The target, inosine 5-monophosphate dehydrogenase from Roseobacteraceae (possibly a single domain of it): MTTELRVRKIMTPDFVRLTRDVPIRRAVAQLVDQAASAAPVIDADDTLCGILTQKDCFGPVLEASYYQEWRGVVADFMTEGVVWVEAGQDVVGVAQTMMTSPHREFPVLENGKLVGLLSRAAVLAALSRAG

The starting binder, a nanobody of 122 residues: QVQLQESGGGLVQAGGSLRLSCAVSGSPVSIYQMGWYRQAPGKQREFVASINVAGGTAYRDSVKGRFTISRDNAKNTVYLQMNSLKPEDTAVYYCNAINPSAPPKSEDYGYWGQGTQVTVSS

A model of the two together, with the target as the first chain:
Amino acid sequence: MTTELRVRKIMTPDFVRLTRDVPIRRAVAQLVDQAASAAPVIDADDTLCGILTQKDCFGPVLEASYYQEWRGVVADFMTEGVVWVEAGQDVVGVAQTMMTSPHREFPVLENGKLVGLLSRAAVLAALSRAG
Amino acid sequence: QVQLQESGGGLVQAGGSLRLSCAVSGSPVSIYQMGWYRQAPGKQREFVASINVAGGTAYRDSVKGRFTISRDNAKNTVYLQMNSLKPEDTAVYYCNAINPSAPPKSEDYGYWGQGTQVTVSS
Repeated sequence: MTTELRVRKIMTPDFVRLTRDVPIRRAVAQLVDQAASAAPVIDADDTLCGILTQKDCFGPVLEASYYQEWRGVVADFMTEGVVWVEAGQDVVGVAQTMMTSPHREFPVLENGKLVGLLSRAAVLAALSRAG
Repeated sequence: QVQLQESGGGLVQAGGSLRLSCAVSGSPVSIYQMGWYRQAPGKQREFVASINVAGGTAYRDSVKGRFTISRDNAKNTVYLQMNSLKPEDTAVYYCNAINPSAPPKSEDYGYWGQGTQVTVSS
């Protein structure tokens, strides 16, 4: 029995995308409105340059609540240097990486293009059904 | 303790080739997602190429088909083979290592080399 699962079959192609210059208030609103745990950040030419998570947003949210003023842009709070996976990659291999990684989501690239977002939850769900 | 040392830069005529090397010390290269970035004067540093732990590669559109990233675990080195060079490729090239197992924004998450100059004359 062959049960090869590829990242592209379980990734979400519908995800919040940000750019470096987006005000952090707007980015937080987008994450909340879309119930998104993270959003990839792109530069010019659609190049993946970072990722902004809900965890990254607590600092600026707390500051805004205390000071009644939002400050900063996505680039100030995002993680640079983004760990990514290929759309054609085997899901079992990704799960093995997730065992030692603190990351809950990976941007998915196909031919160097951002095509999706892969969550830890999606990987776990897919593997639990296969087994 | 982890250090990245780039080499192989220099002056080359348009249409020529260079191979950049990034020697990793203090840790096995195989555990990192490795990448090359470049920065021209007055511009932001931009992504060029990346090779993830699984061996998948990604390239900036303007370099696809001309540049090739590769990794040699035995030599603990990452390469950027640059062919068909154009004046627009002139920049300082930086090697980068990302540890997928380190917490984001921690001191052990990402490392950068000092850079090597590539100059492409017309």

The site consisted mostly of loops and centred on the target's stretch from Phe77 to Glu86. The nanobody, numbered sequentially here rather than by an antibody scheme, gathered Gln33 of CDR1 and Ser50, Asn52 and Ala58 of CDR2 around the target's Trp84. Its CDR3 lay across the target's Thr79, Gly81, Val83 and Thr100 to His103, while framework residues Arg60 and Asp61 formed salt bridges with the target's Asp45 and Lys113, respectively. Nothing here was measured: the structures and the effects on binding are computed, and are best taken as plausible estimates.

The first variant put lysine in place of Tyr109 in CDR3, and predicted affinity fell. The tyrosine had rested against the target's Thr79, Gly81 and His103 and hydrogen-bonded to the Gly81 backbone. Lysine offered only a hydrogen bond to His103, and nearby the binder's Pro104 traded the target's Thr79 for Pro102, while its Lys105 lost a bond to the target's Phe77 backbone. A thin, flexible chain probably could not cover this patch as a flat ring did. The starting design remained the current lead.

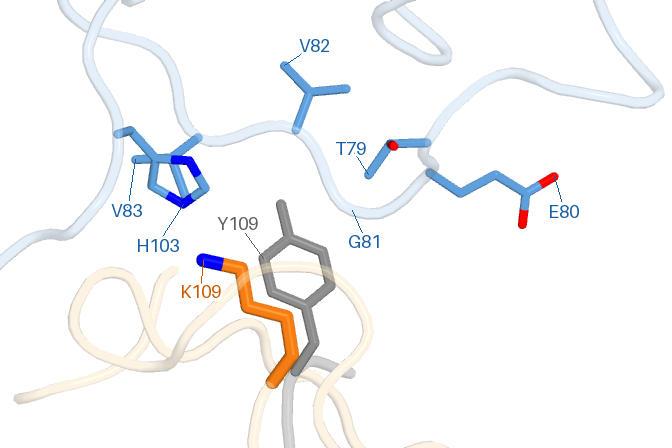
Lysine (orange) in place of Tyr109 (gray), with the target's Thr79 to Val83 and His103 in blue. The close-ups each come from a single predicted structure, whose polar contacts are dashed; the text goes by what most predictions agree on, which may be fewer bonds.

Arginine in place of Ser101, also in CDR3, left the modelled interface about as good as before. Serine had hydrogen-bonded to both the side chain and the backbone of the target's Thr100, whereas arginine simply leaned against that residue. The serine's bonds were apparently dispensable, or the longer chain made up for them. The mutation was not kept.

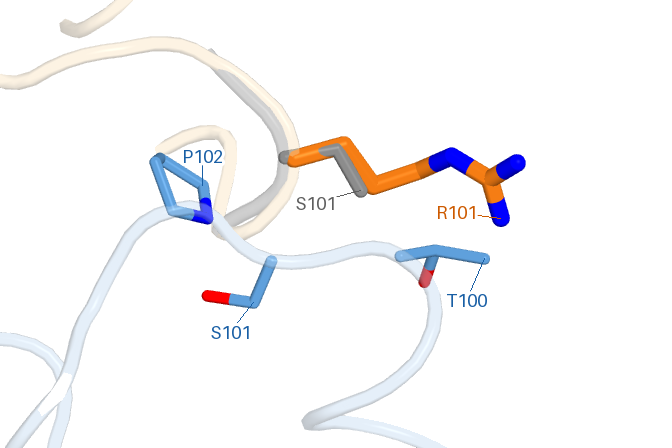
Arginine in place of Ser101, beside the target's Thr100, Ser101 and Pro102.

In CDR2, aspartate in place of Ser50 was predicted to be harmless, though no help. Like the serine, it hydrogen-bonded to the target's Trp84, and it added some contact with that residue. A carboxylate is a reasonable partner for an indole NH, but it brought no evident advantage, and serine stayed.

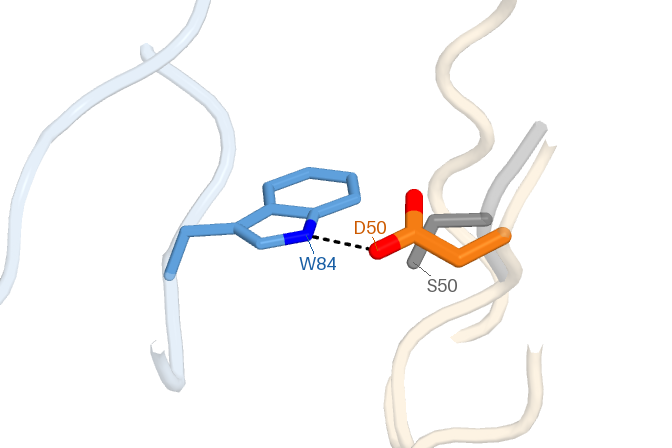
Aspartate in place of Ser50, next to the target's Trp84.

With isoleucine in place of Lys105 in CDR3, the modelled interface deteriorated sharply. The lysine had formed a salt bridge with the target's Asp56, hydrogen-bonded to the Phe77 backbone and laid its chain along Thr79. Isoleucine, which has no polar group, touched the target's Lys55 instead. The pose shifted too: the binder's Tyr109 came away from the target's Gly81 and His103, and its Asp61 ended up near the like charge of the target's Asp45. The lysine's charged tip seems to have anchored CDR3, and the current lead retained it.

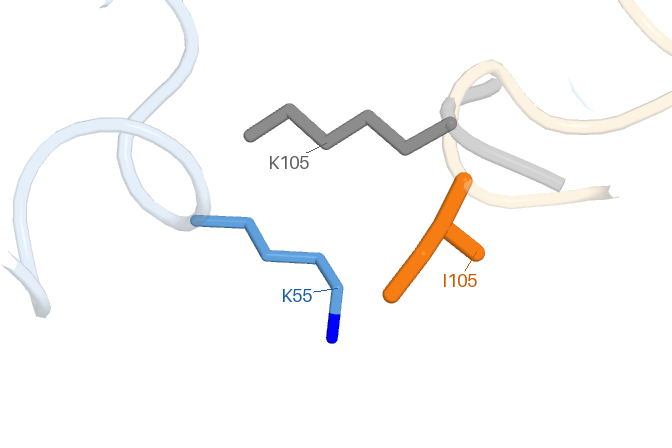
Isoleucine in place of Lys105, near the target's Lys55, with the old binder superimposed on the new pose.

Asparagine in place of Gly56 in CDR2 raised predicted affinity. Glycine had only grazed the target's Trp84 and Glu86, and asparagine settled against both, although the backbone of the binder's Thr57 lost its hydrogen bond to Glu86. The likely benefit was having a side chain to fill the space beside the indole, and a polar one suits a spot next to a glutamate. This variant became the current lead.

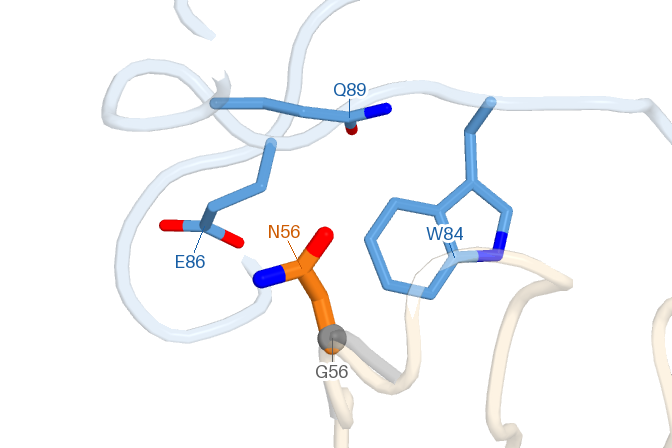
Asparagine in place of Gly56, with the target's Trp84, Glu86 and Gln89.

Asparagine in place of Tyr109 was strongly disfavored by the calculation. The short amide made no consistent contact with the target, giving up everything the ring had done at Thr79, Gly81 and His103. Elsewhere in CDR3, Pro104 left the target's Thr79 and Ser101 lost its bond to the target's Thr100 backbone. As with lysine, removing the ring appears to have unsettled the surrounding loop, and asparagine was probably too short to offer anything in return. The variant was dropped.

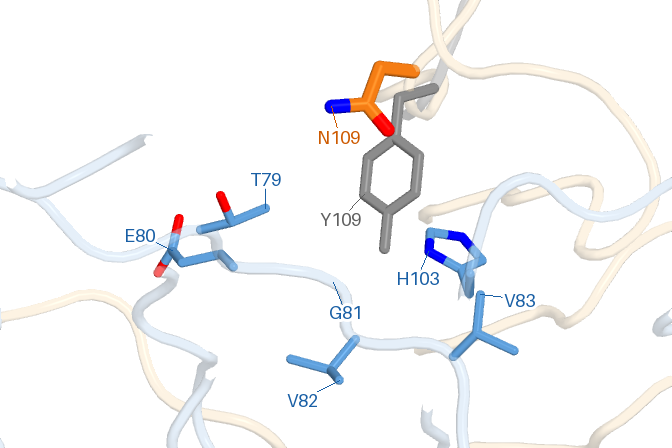
Asparagine in place of Tyr109, shown with the target's Thr79 to Val83 and His103.

Glycine in place of Ser50 made little difference to predicted affinity. The hydrogen bond to the target's Trp84 disappeared, and the binder's Asn56 also drew away from that residue. Meanwhile, framework residues Gln44 and Arg45 reached the target's Arg20, and Arg45 paired with its Glu80. Those gains may have offset the losses, but together with the aspartate result this suggested that position 50 was undemanding. The current lead was unchanged.

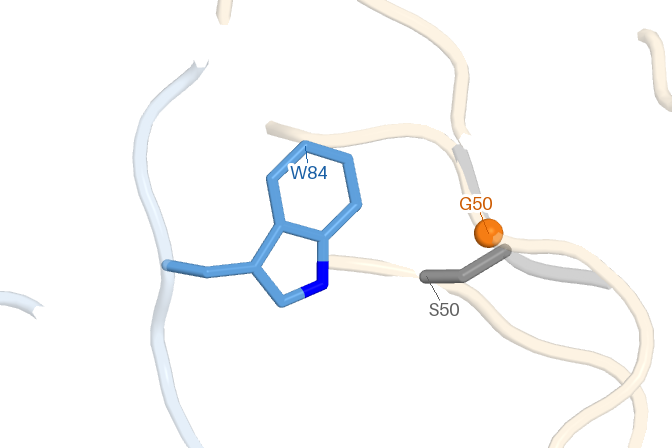
Glycine in place of Ser50, near the target's Trp84.

The next variant had leucine in place of Gly110 in CDR3, and the modelled interface improved. Glycine had made no lasting contact, whereas leucine lay against the target's Glu80 and Gly81, with no other contacts changing. A glycine in the target leaves its backbone exposed, and a glutamate has a nonpolar stem, so leucine plausibly found useful surface to bury. It joined Asn56 in the current lead.

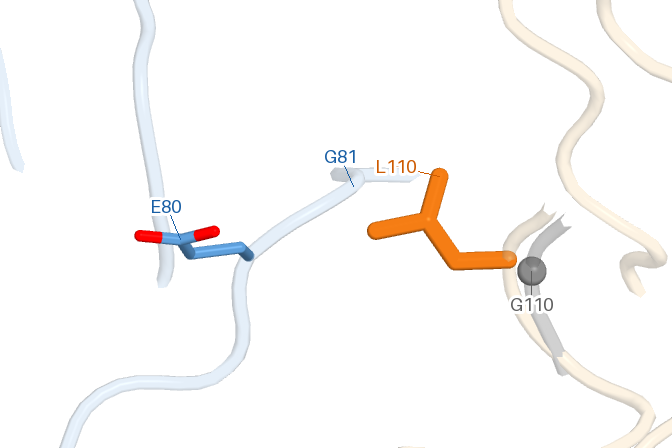
Leucine in place of Gly110, alongside the target's Glu80 and Gly81.

The calculation was indifferent to tryptophan in place of Tyr59 in CDR2. Tyrosine had just brushed the target's Gly112, and tryptophan did little more at Asn111 and Gly112, although the binder's Tyr109 picked up contact with the target's Val83. At the rim of the interface, the larger ring presumably had little to cover. It was not adopted.

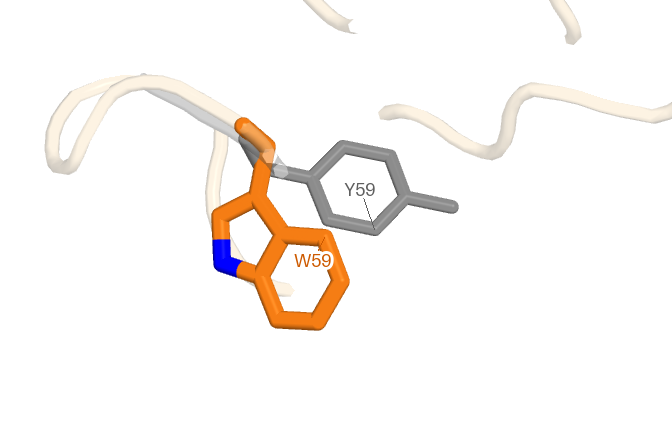
Tryptophan in place of Tyr59, with no target residue near enough to be drawn.

Serine in place of Pro28 in CDR1 was likewise predicted to be neutral. Neither residue had any regular contact with the target, and the extra backbone freedom did not alter contacts elsewhere. Proline stayed.

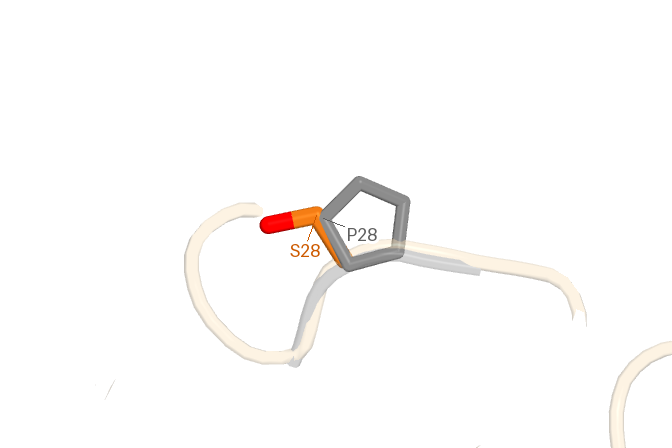
Serine in place of Pro28, with no target residue within drawing range.

With tyrosine in place of Ala58 in CDR2, predicted affinity held roughly steady. Alanine had touched only the target's Trp84. Tyrosine kept that contact, extended to the target's Leu48, Leu109 and Gly112, and hydrogen-bonded to the Leu48 backbone. The binder's Asn52 and Ala54 also reached the target's Gln89, while its Leu110 slipped off the target's Gly81. The contacts do not explain why so much added surface brought no benefit, and the current lead kept its alanine.

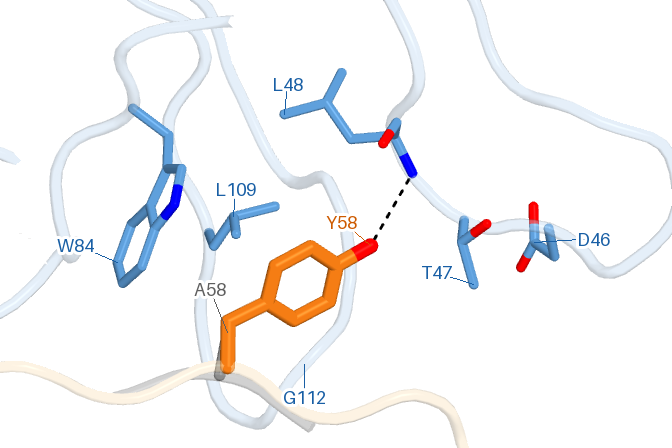
Tyrosine in place of Ala58, among the target's Leu48, Trp84, Leu109 and Gly112.

Aspartate in place of Ser101 was neither favored nor disfavored by the calculation. It preserved the hydrogen bond to the side chain of the target's Thr100 and rested against that residue, but lost the bond to its backbone. Since arginine had been tolerated too, this position seemed to have no preference for either charge. The mutation was set aside.

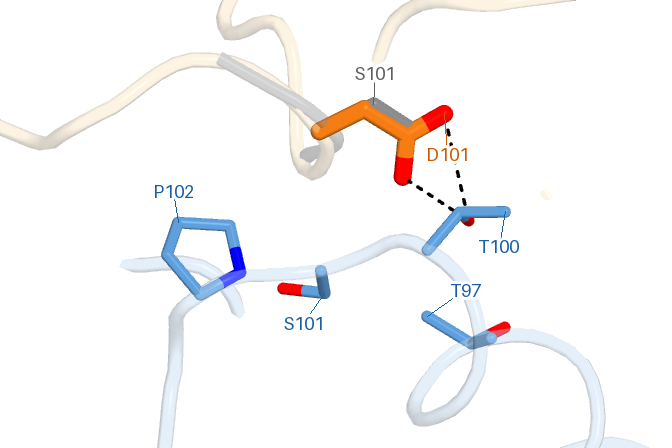
Aspartate in place of Ser101, with the target's Thr97 and Thr100 to Pro102.

Alanine in place of Leu110 was predicted to be harmful. The methyl group did not maintain leucine's contact with the target's Glu80 and Gly81, and new contacts from the binder's Asn52 to the target's Gln89 and from Tyr109 to the target's Val83 did not compensate. This suggested that leucine had helped through its reach, and that merely replacing glycine was not enough. Leucine remained in the current lead.

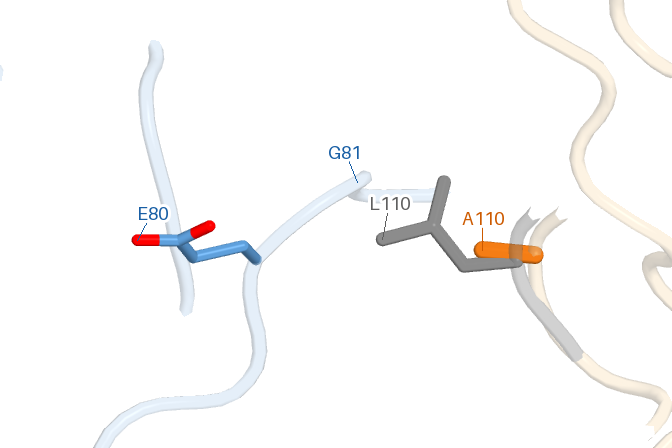
Alanine in place of Leu110, opposite the target's Glu80 and Gly81.

Phenylalanine in place of Tyr109 left predicted affinity essentially where it was. Without the hydroxyl there was no hydrogen bond to the target's Gly81 backbone, but the ring still covered Thr79, Gly81 and His103 and now met Val83 as well. Next to it, the binder's Leu110 lost touch with Gly81. Set against the lysine and asparagine variants, this pointed to the aromatic ring as the part that mattered. Tyrosine was retained.

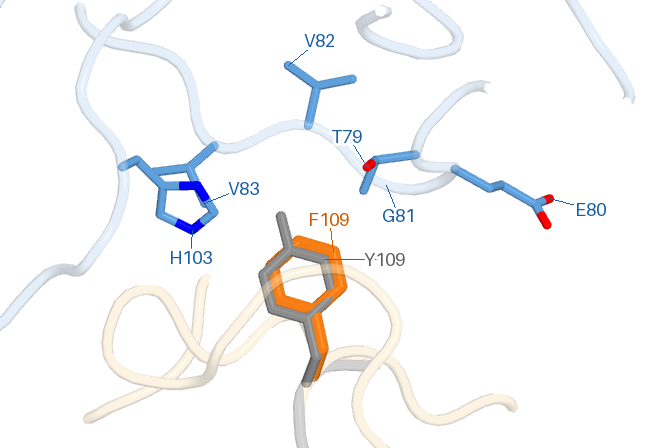
Phenylalanine in place of Tyr109, against the target's Thr79 to Val83 and His103.

The modelled interface was no better or worse with serine in place of Asn56. Serine contacted the target's Trp84 and Glu86 as asparagine had, and the binder's Asn52 regained a hydrogen bond to the Trp84 backbone that it had made in the starting design. The earlier gain over glycine therefore probably did not depend on the amide, since a smaller polar side chain served too. Asparagine stayed.

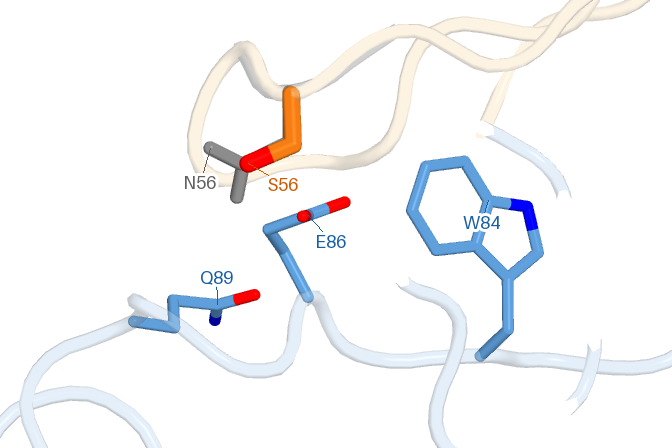
Serine in place of Asn56, with the target's Trp84, Glu86 and Gln89.

Lysine in place of Pro103 in CDR3 had no appreciable effect on predicted affinity. Both residues only skimmed the target's Pro102, and the new charge found no partner. The loop apparently held its contacts without this proline, but nothing was gained and the current lead stood.

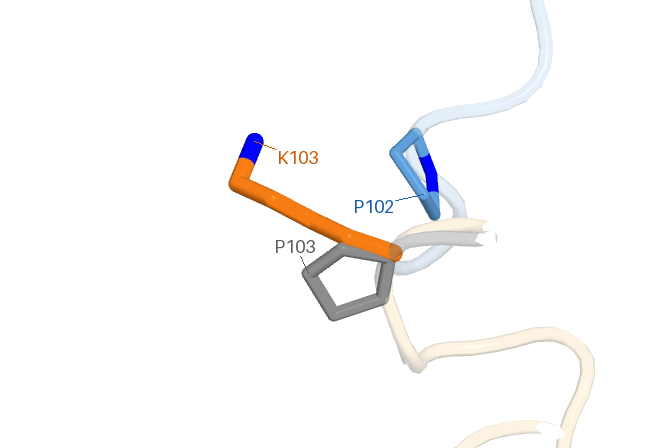
Lysine in place of Pro103, near the target's Pro102.

The best design overall carried asparagine in place of Gly56 and leucine in place of Gly110. Its predicted binding was far better than that of the starting nanobody, and its interface was modelled with confidence.

Its sequence: QVQLQESGGGLVQAGGSLRLSCAVSGSPVSIYQMGWYRQAPGKQREFVASINVAGNTAYRDSVKGRFTISRDNAKNTVYLQMNSLKPEDTAVYYCNAINPSAPPKSEDYLYWGQGTQVTVSS

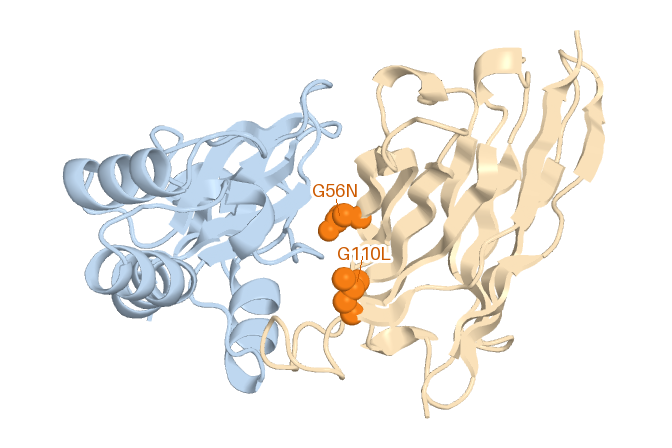
The whole final complex, with the target in pale blue, the binder in pale orange, and Asn56 and Leu110 as orange spheres.

For this target, the predictions favored a CDR3 secured by a lysine at position 105, paired with the target's Asp56 and the Phe77 backbone, and by an aromatic ring at 109, either tyrosine or phenylalanine, over the target's Thr79, Gly81 and His103. They also favored side chains where glycines had left surface uncovered: a leucine-sized one at binder position 110 against the target's Glu80 and Gly81, and a small polar one at 56 beside its Trp84 and Glu86. The binder's Gln33 at Trp84 and the framework salt bridges from Arg60 and Asp61 persisted in the final model, but their importance went untested. Binder positions 28, 50, 58, 59, 101 and 103 accepted the substitutions tried without benefit, even when contacts were added. The changes to avoid, according to the calculation, were a nonpolar residue such as isoleucine at 105, a polar, non-aromatic one at 109, and a side chain too short to reach the target at 110.